User: Which surface does this nanobody cover on its target, a HicB family antitoxin from Micromonosporaceae?

Target: MKTYTAKARRSDGWWAISVPEIKGVHSQARRLGQVEAMARDAIALFLDVSPRSFKVQVDPELSEEVVDARLARAELIKAQQRADEATKRALRKLLAANLSVREAADLVGVSPGRVSQLVPSKKTAPSAKAMPKQGSRGKKGSAAATPRQPAGI

Starting binder: QVQLQESGGGLVQTGGSLRLSCKASGRTSDIYAMAWSRQAPGKQREFVASIRWSRDKTYYSGSVKGRFTVSRDNAKETVYLQMNDLKPEDSAVYYCAAGLNYLAIVLVEDFDYWGRGTQVTVSS

Predicted structure:
């Protein structure tokens, strides 16, 4: 089954449609969501074939600014992930050094609730306050551990 | 329903060259674009290069532009990554990806299918 490209370019309030594989096929659509149907009708008419006998792949022209914005948004997501991992490492060290949840949160710049999300109970988490170690927490006189959902996600 | 298989990884010296291949199978008629990403130990997966399946429109990350070339052979349902002037910072597991619509350009999250990866190691 042959595939044709519906190349769409924004022009004067419309999407101007061309089909590079077929000389002379042009159409237009008011909205991007209409481009496939408009291109399909134009191709079928021009080639005198069933509109069901081929595929149409919509390809709107993206400016360099749009591509740059998408790249910048991807970098923001990666930076968020790096910050979360660095925050977890710092919080684990601070809590293992017997700082309170509030102290650790203040030093790293997150809320105490966020600390509990990132480092669930150290006795059930990795080795201190949140992950697998056992026989821990409250054994020698401290107040309650965080009862939060385990990190088993 | 698209399967991707990378090959061509290995050990190469700084300044050397290597060519990766990725064979697509399954419902390959649905593919809009193919891409390469990479992930070094302890780092996030990052976009490397992409190519439109139906034509030779390509995009590159800044770190590889001018050194790497992505290309395709639609008859073999294969995309290639030619890597020249390799540097130690290029060492990573390289992943092939396929995207199903025009949003699949440069964002890792916009690609729908992923291969298992092939290791590239660049020695000093």

Reply: It covers a strand running through target K55, Q57 and D59, the loop at L62, and a helix face including R70, L71 and A74. CDR1 and CDR2 mostly meet the strand, while CDR3 reaches the helix. Numbering is sequential along each chain, without an antibody scheme. All structures are computed, and each outcome comes from comparing predicted interfaces, with nothing measured. Each variant is compared with the template, the best design so far.

User: Binder Y32 in CDR1 rests against target Q57 and D59, hydrogen-bonding to the latter, and R52 in CDR2 forms a salt bridge with D59. Does the Y32P, R52E variant gain or lose affinity?

Reply: It loses predicted affinity, and the model cannot place it reliably. Proline lacks the hydroxyl and glutamate could repel target D59, but the two effects cannot be separated.

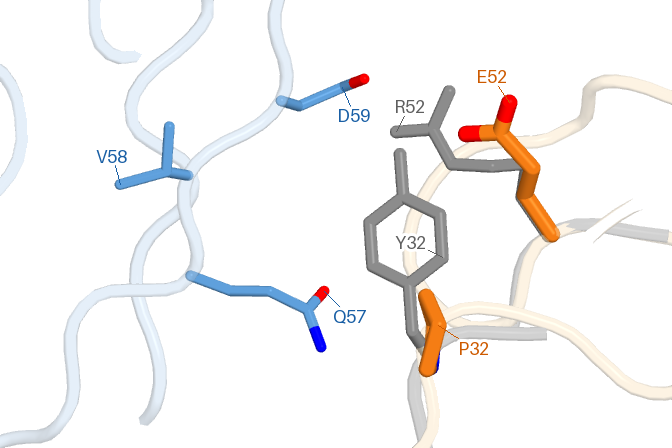
Y32P and R52E are laid onto the earlier pose near target Q57, V58 and D59, with old side chains gray, new ones orange and target residues blue. The close-ups each come from a single predicted structure, whose polar contacts are dashed; the text counts only contacts that most of the models share.

User: Binder D30 in CDR1 pairs with target K55. Could D30S cost the binder some grip?

Reply: No, the predicted grip stays about as before. Serine makes no lasting contact, so the salt bridge seems dispensable, perhaps because water competes for it. The template stays.

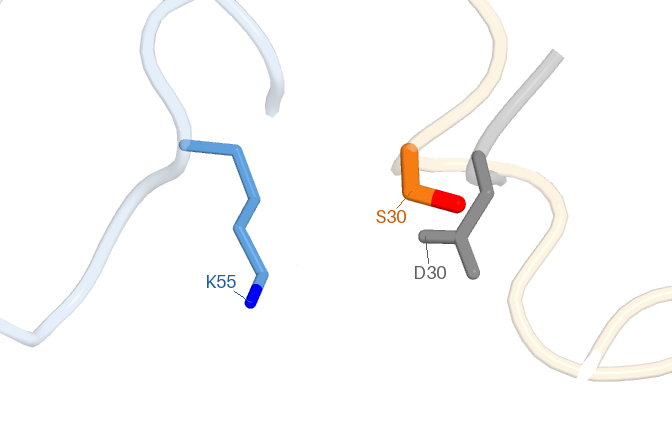
D30S is shown beside target K55.

User: In CDR3, binder I105 touches target L62, and D110 forms a salt bridge with target R70. After I105L and D110E, does the binder attach better?

Reply: Yes, it is predicted to attach far better, and this variant becomes the template. L105 touches both L62 and R70 of the target, while E110 keeps the salt bridge. Binder L107 also reaches target I77, though binder R27 comes near the like-charged target K55. Leucine's different branching and glutamate's longer reach may seat the loop better, but neither mutation can take the credit alone.

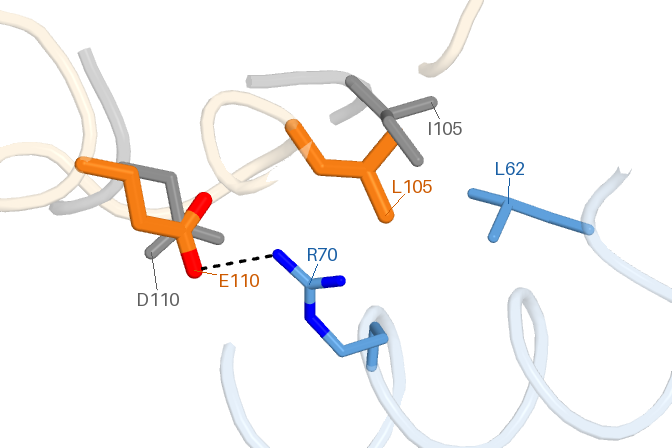
I105L and D110E are shown with target L62 and R70.

User: Binder W53 in CDR2 has no consistent contact with the target. Say whether W53L raises binding.

Reply: It does, by a large predicted margin, so L53 is carried into the template. Leucine makes no consistent contact either, but its neighbours gain some. Binder R52 now hydrogen-bonds to the backbone of target P60 and leans on L62, and binder S54 hydrogen-bonds to target D59. Removing the bulky ring may let CDR2 settle against the strand.

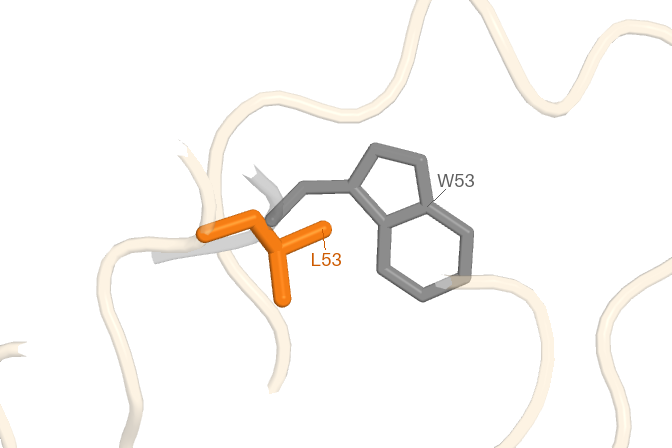
W53L is shown with no target residue close enough to draw.

User: Binder S54 has that bond to target D59, and V106 in CDR3 lies against target R70 and L71. Is affinity gained or lost with S54H and V106S?

Reply: Predicted affinity is lost. H54 touches target T5 and bonds to Q57 instead of D59, while S106 only grazes R70, L71 and A74. Binder Y59 picks up target L71, but binder L105 leaves target L62. Either the redirected bond or the thinner packing could be responsible.

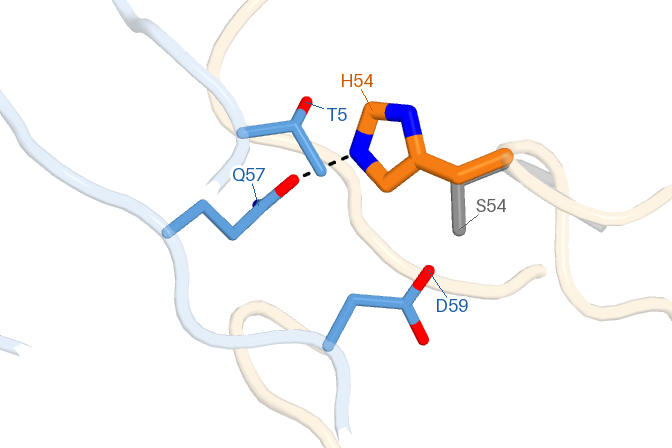
S54H is shown with target T5, Q57 and D59.

User: Binder R55 in CDR2 engages target D59 by a salt bridge and a backbone hydrogen bond, and touches E61. Y102 in CDR3 nestles against target L32, V58 and P60. Could R55V with Y102V loosen the grip?

Reply: Yes, the predicted grip loosens greatly, and no dependable pose emerges. Valine offers neither arginine's charge nor tyrosine's broad ring, so two anchors may be lost at once.

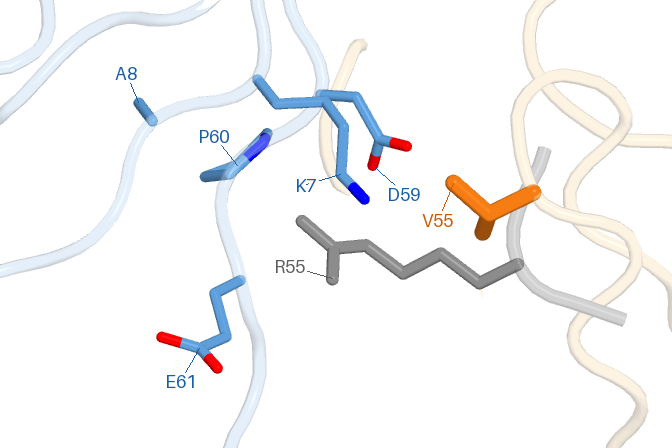
R55V is shown near target K7, A8, D59, P60 and E61.

User: Binder L105 sits against target L62 and R70. Does L105R make the binder attach better?

Reply: No, it is predicted to attach far less well. The pose is too uncertain to read contacts from, but arginine would plausibly bring a positive charge beside target R70, in a spot suited to a nonpolar side chain.

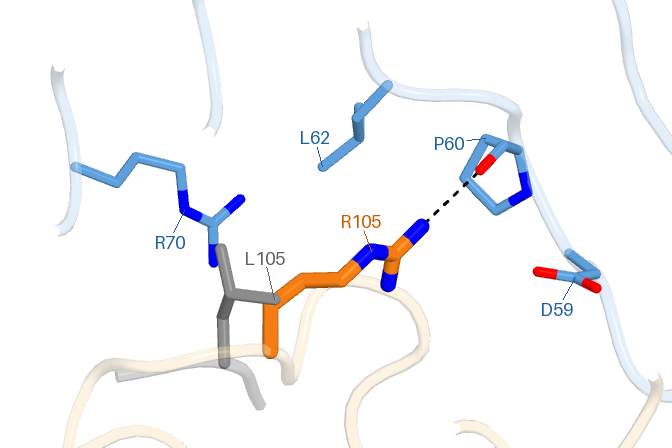
L105R is shown with target D59, P60, L62 and R70.

User: Binder Y32 still contacts target Q57 and D59, and R52 engages target D59, P60 and L62. Say whether Y32T with R52Y raises binding.

Reply: It doesn't; predicted binding falls sharply. T32 touches only target Q57. Y52 lies against target D59 and hydrogen-bonds to it, but the salt bridge and the P60 and L62 contacts are gone, and binder L105 also loses L62. A neutral hydroxyl probably cannot replace that network, though both mutations may contribute.

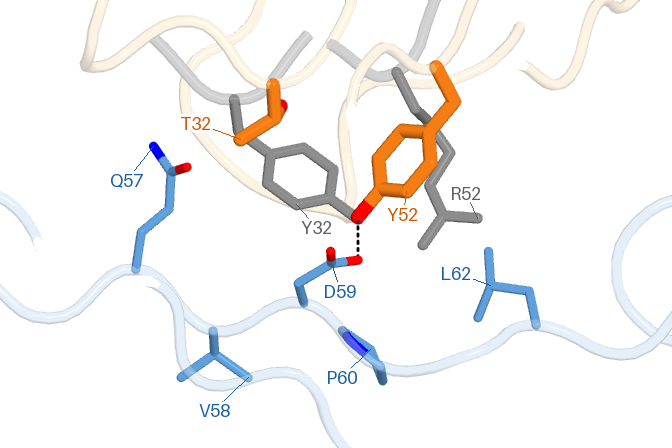
R52Y and Y32T are shown with target Q57, V58, D59, P60 and L62.

User: Binder L100 in CDR3 only brushes target Q57. Does the L100K variant gain or lose affinity?

Reply: Neither, in the prediction. Lysine brushes Q57 just as lightly, so its charge probably stays in water. The template keeps leucine.

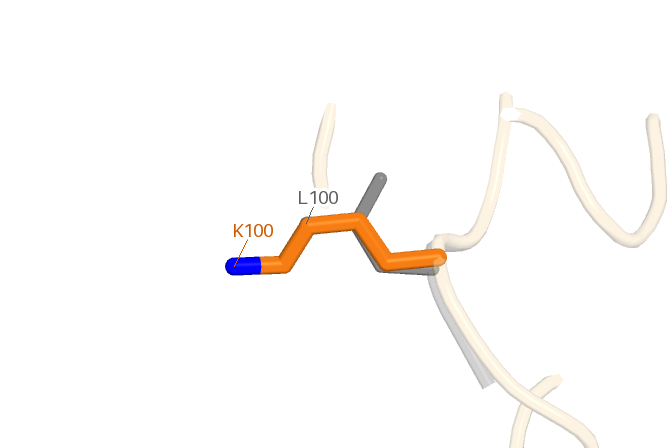
L100K is shown with no target residue near enough to draw.

User: Binder Y102 spans target L32, V58 and P60. Could Y102L alone cost some grip?

Reply: Yes, the modelled grip loosens greatly. Leucine keeps only the contact with target P60. Being hydrophobic is apparently not enough here: the patch seems to need the length and flat face of a ring.

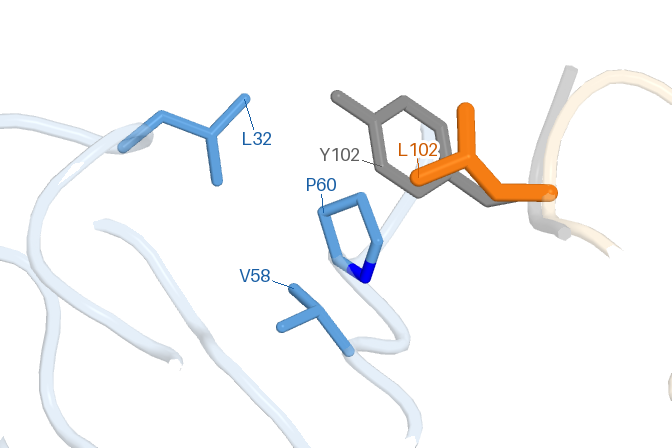
Y102L is shown with target L32, V58 and P60.

User: Binder R52 pairs with target D59 and reaches P60 and L62, while E110 pairs with target R70. After R52E and E110D, is attachment better?

Reply: No, predicted attachment is far poorer. E52 puts a negative charge near target D59, and binder R55 stops lying against that aspartate. D110 keeps the bridge to target R70. Repulsion is the likelier cause, although the shorter acid may also cost something.

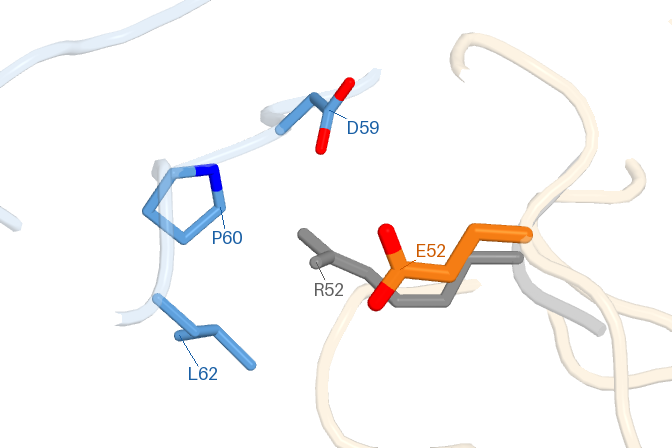
R52E is shown with target D59, P60 and L62.

User: Binder V106 contacts target R70 and L71. Say whether V106T raises binding.

Reply: It doesn't; predicted binding is flat, and valine stays. Threonine touches target A74 instead, and the salt bridge from binder framework E46 to target K78 disappears. Threonine's valine-like shape may be enough here. Serine lacks that shape, but it came paired with S54H, so its own effect is unknown.

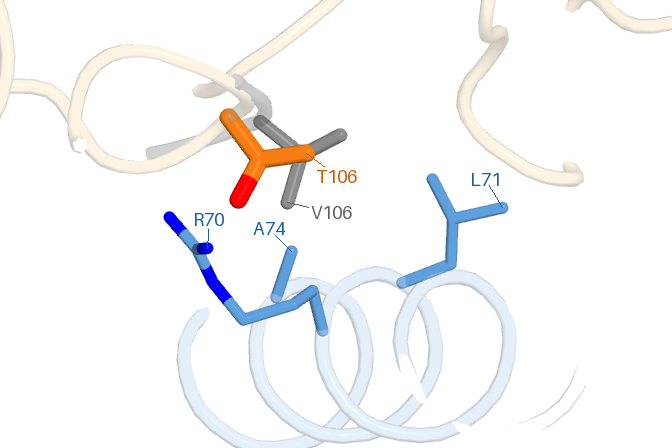
V106T is shown with target R70, L71 and A74.

User: Binder Y32 lies on target Q57 and D59, bonding to D59, and Y102 covers target L32, V58 and P60. Do Y32F and Y102T together gain or lose affinity?

Reply: They lose a great deal of predicted affinity. F32 keeps the packing but not the hydrogen bond, and T102 touches only target V58. A new backbone hydrogen bond between binder S54 and target K7 does not compensate. Given Y102L, losing the ring at 102 could explain the drop, leaving the value of the Y32 hydroxyl unsettled.

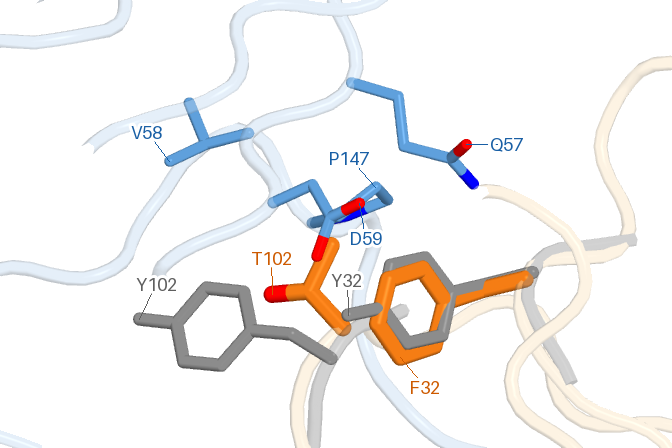
Y32F and Y102T are shown near target Q57, V58 and D59, with the old binder laid onto the new pose.

User: Binder I31 in CDR1 makes a backbone hydrogen bond with target Q57. Could I31T weaken the grip?

Reply: No, the computed grip stays about the same. The pose shifts, yet T31 keeps the bond, which does not seem to require isoleucine. The template is unchanged.

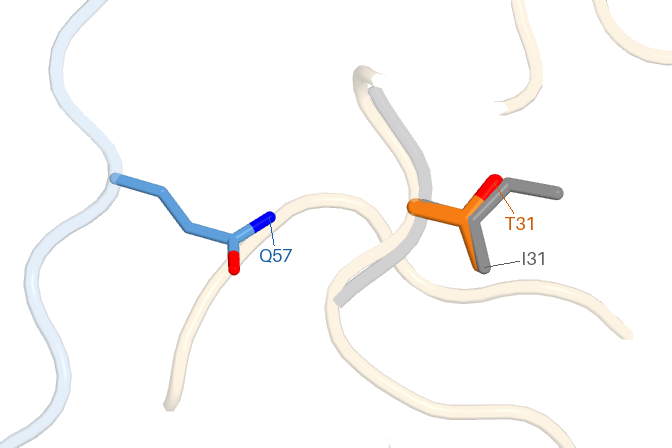
I31T is shown beside target Q57, with the old binder laid onto the new pose.

User: Binder L103 in CDR3 has a backbone hydrogen bond with target R70. Does the binder attach better after L103I?

Reply: No, it is predicted to attach about as before, so leucine stays. I103 makes the same bond, and swapping these similar side chains probably leaves the main chain in place.

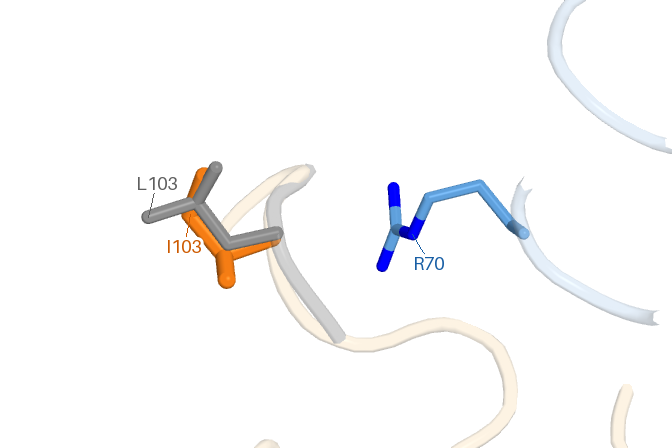
L103I is shown beside target R70.

User: Binder L105 touches target L62 and R70. Say whether L105G raises binding.

Reply: It doesn't; it lowers predicted binding sharply, and the model finds no trustworthy placement. Glycine removes the side chain and may make CDR3 floppier. Taken with L105R, this suggests the spot needs filling with something nonpolar.

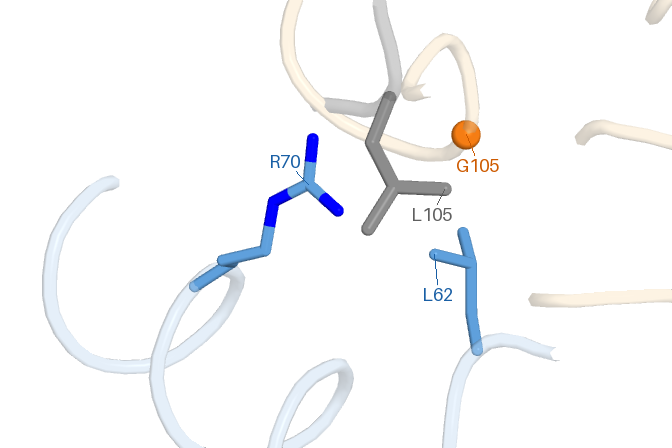
L105G is shown with target L62 and R70.

User: Binder I31 meets target Q57 through a backbone hydrogen bond. Does I31L gain or lose affinity?

Reply: It loses predicted affinity. L31 keeps the bond, while binder R55 loses touch with target E61. The contacts don't fully explain this. Isoleucine and threonine both branch next to the backbone and leucine does not, which may matter for the shape of CDR1.

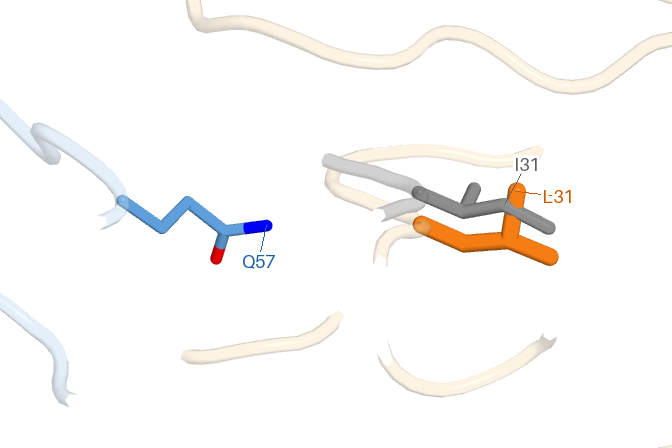
I31L is shown beside target Q57.

User: Which design is best overall?

Reply: The template carrying W53L, I105L and D110E. It has a confidently modelled interface and is predicted to bind far better than the start.

Its sequence: QVQLQESGGGLVQTGGSLRLSCKASGRTSDIYAMAWSRQAPGKQREFVASIRLSRDKTYYSGSVKGRFTVSRDNAKETVYLQMNDLKPEDSAVYYCAAGLNYLALVLVEEFDYWGRGTQVTVSS

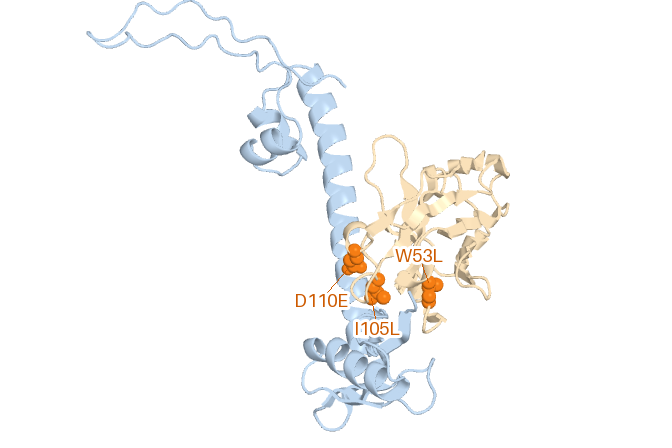
The whole final complex shows the target in pale blue, the binder in pale orange and the side chains that differ from the start as orange spheres.

User: What does this target want from a binder?

Reply: The predictions favor surrounding target D59 with positive charges and hydrogen-bond donors, here binder R52, R55, S54 and Y32, although these were only mutated alongside other changes. The clearest preferences are in CDR3: tyrosine at binder 102 across target L32, V58 and P60, and a nonpolar side chain at 105 against target L62 and R70. Leucine there is favored together with glutamate at 110, which pairs with target R70. At binder 53, leucine is favored over tryptophan despite making no steady contact.

Binder positions 30, 100, 103 and 106 each tolerate the single mutation tried, and 31 accepts threonine but fares worse with leucine. The predictions argue against an acid facing target D59, a smaller side chain at binder 102, and arginine or glycine at binder 105.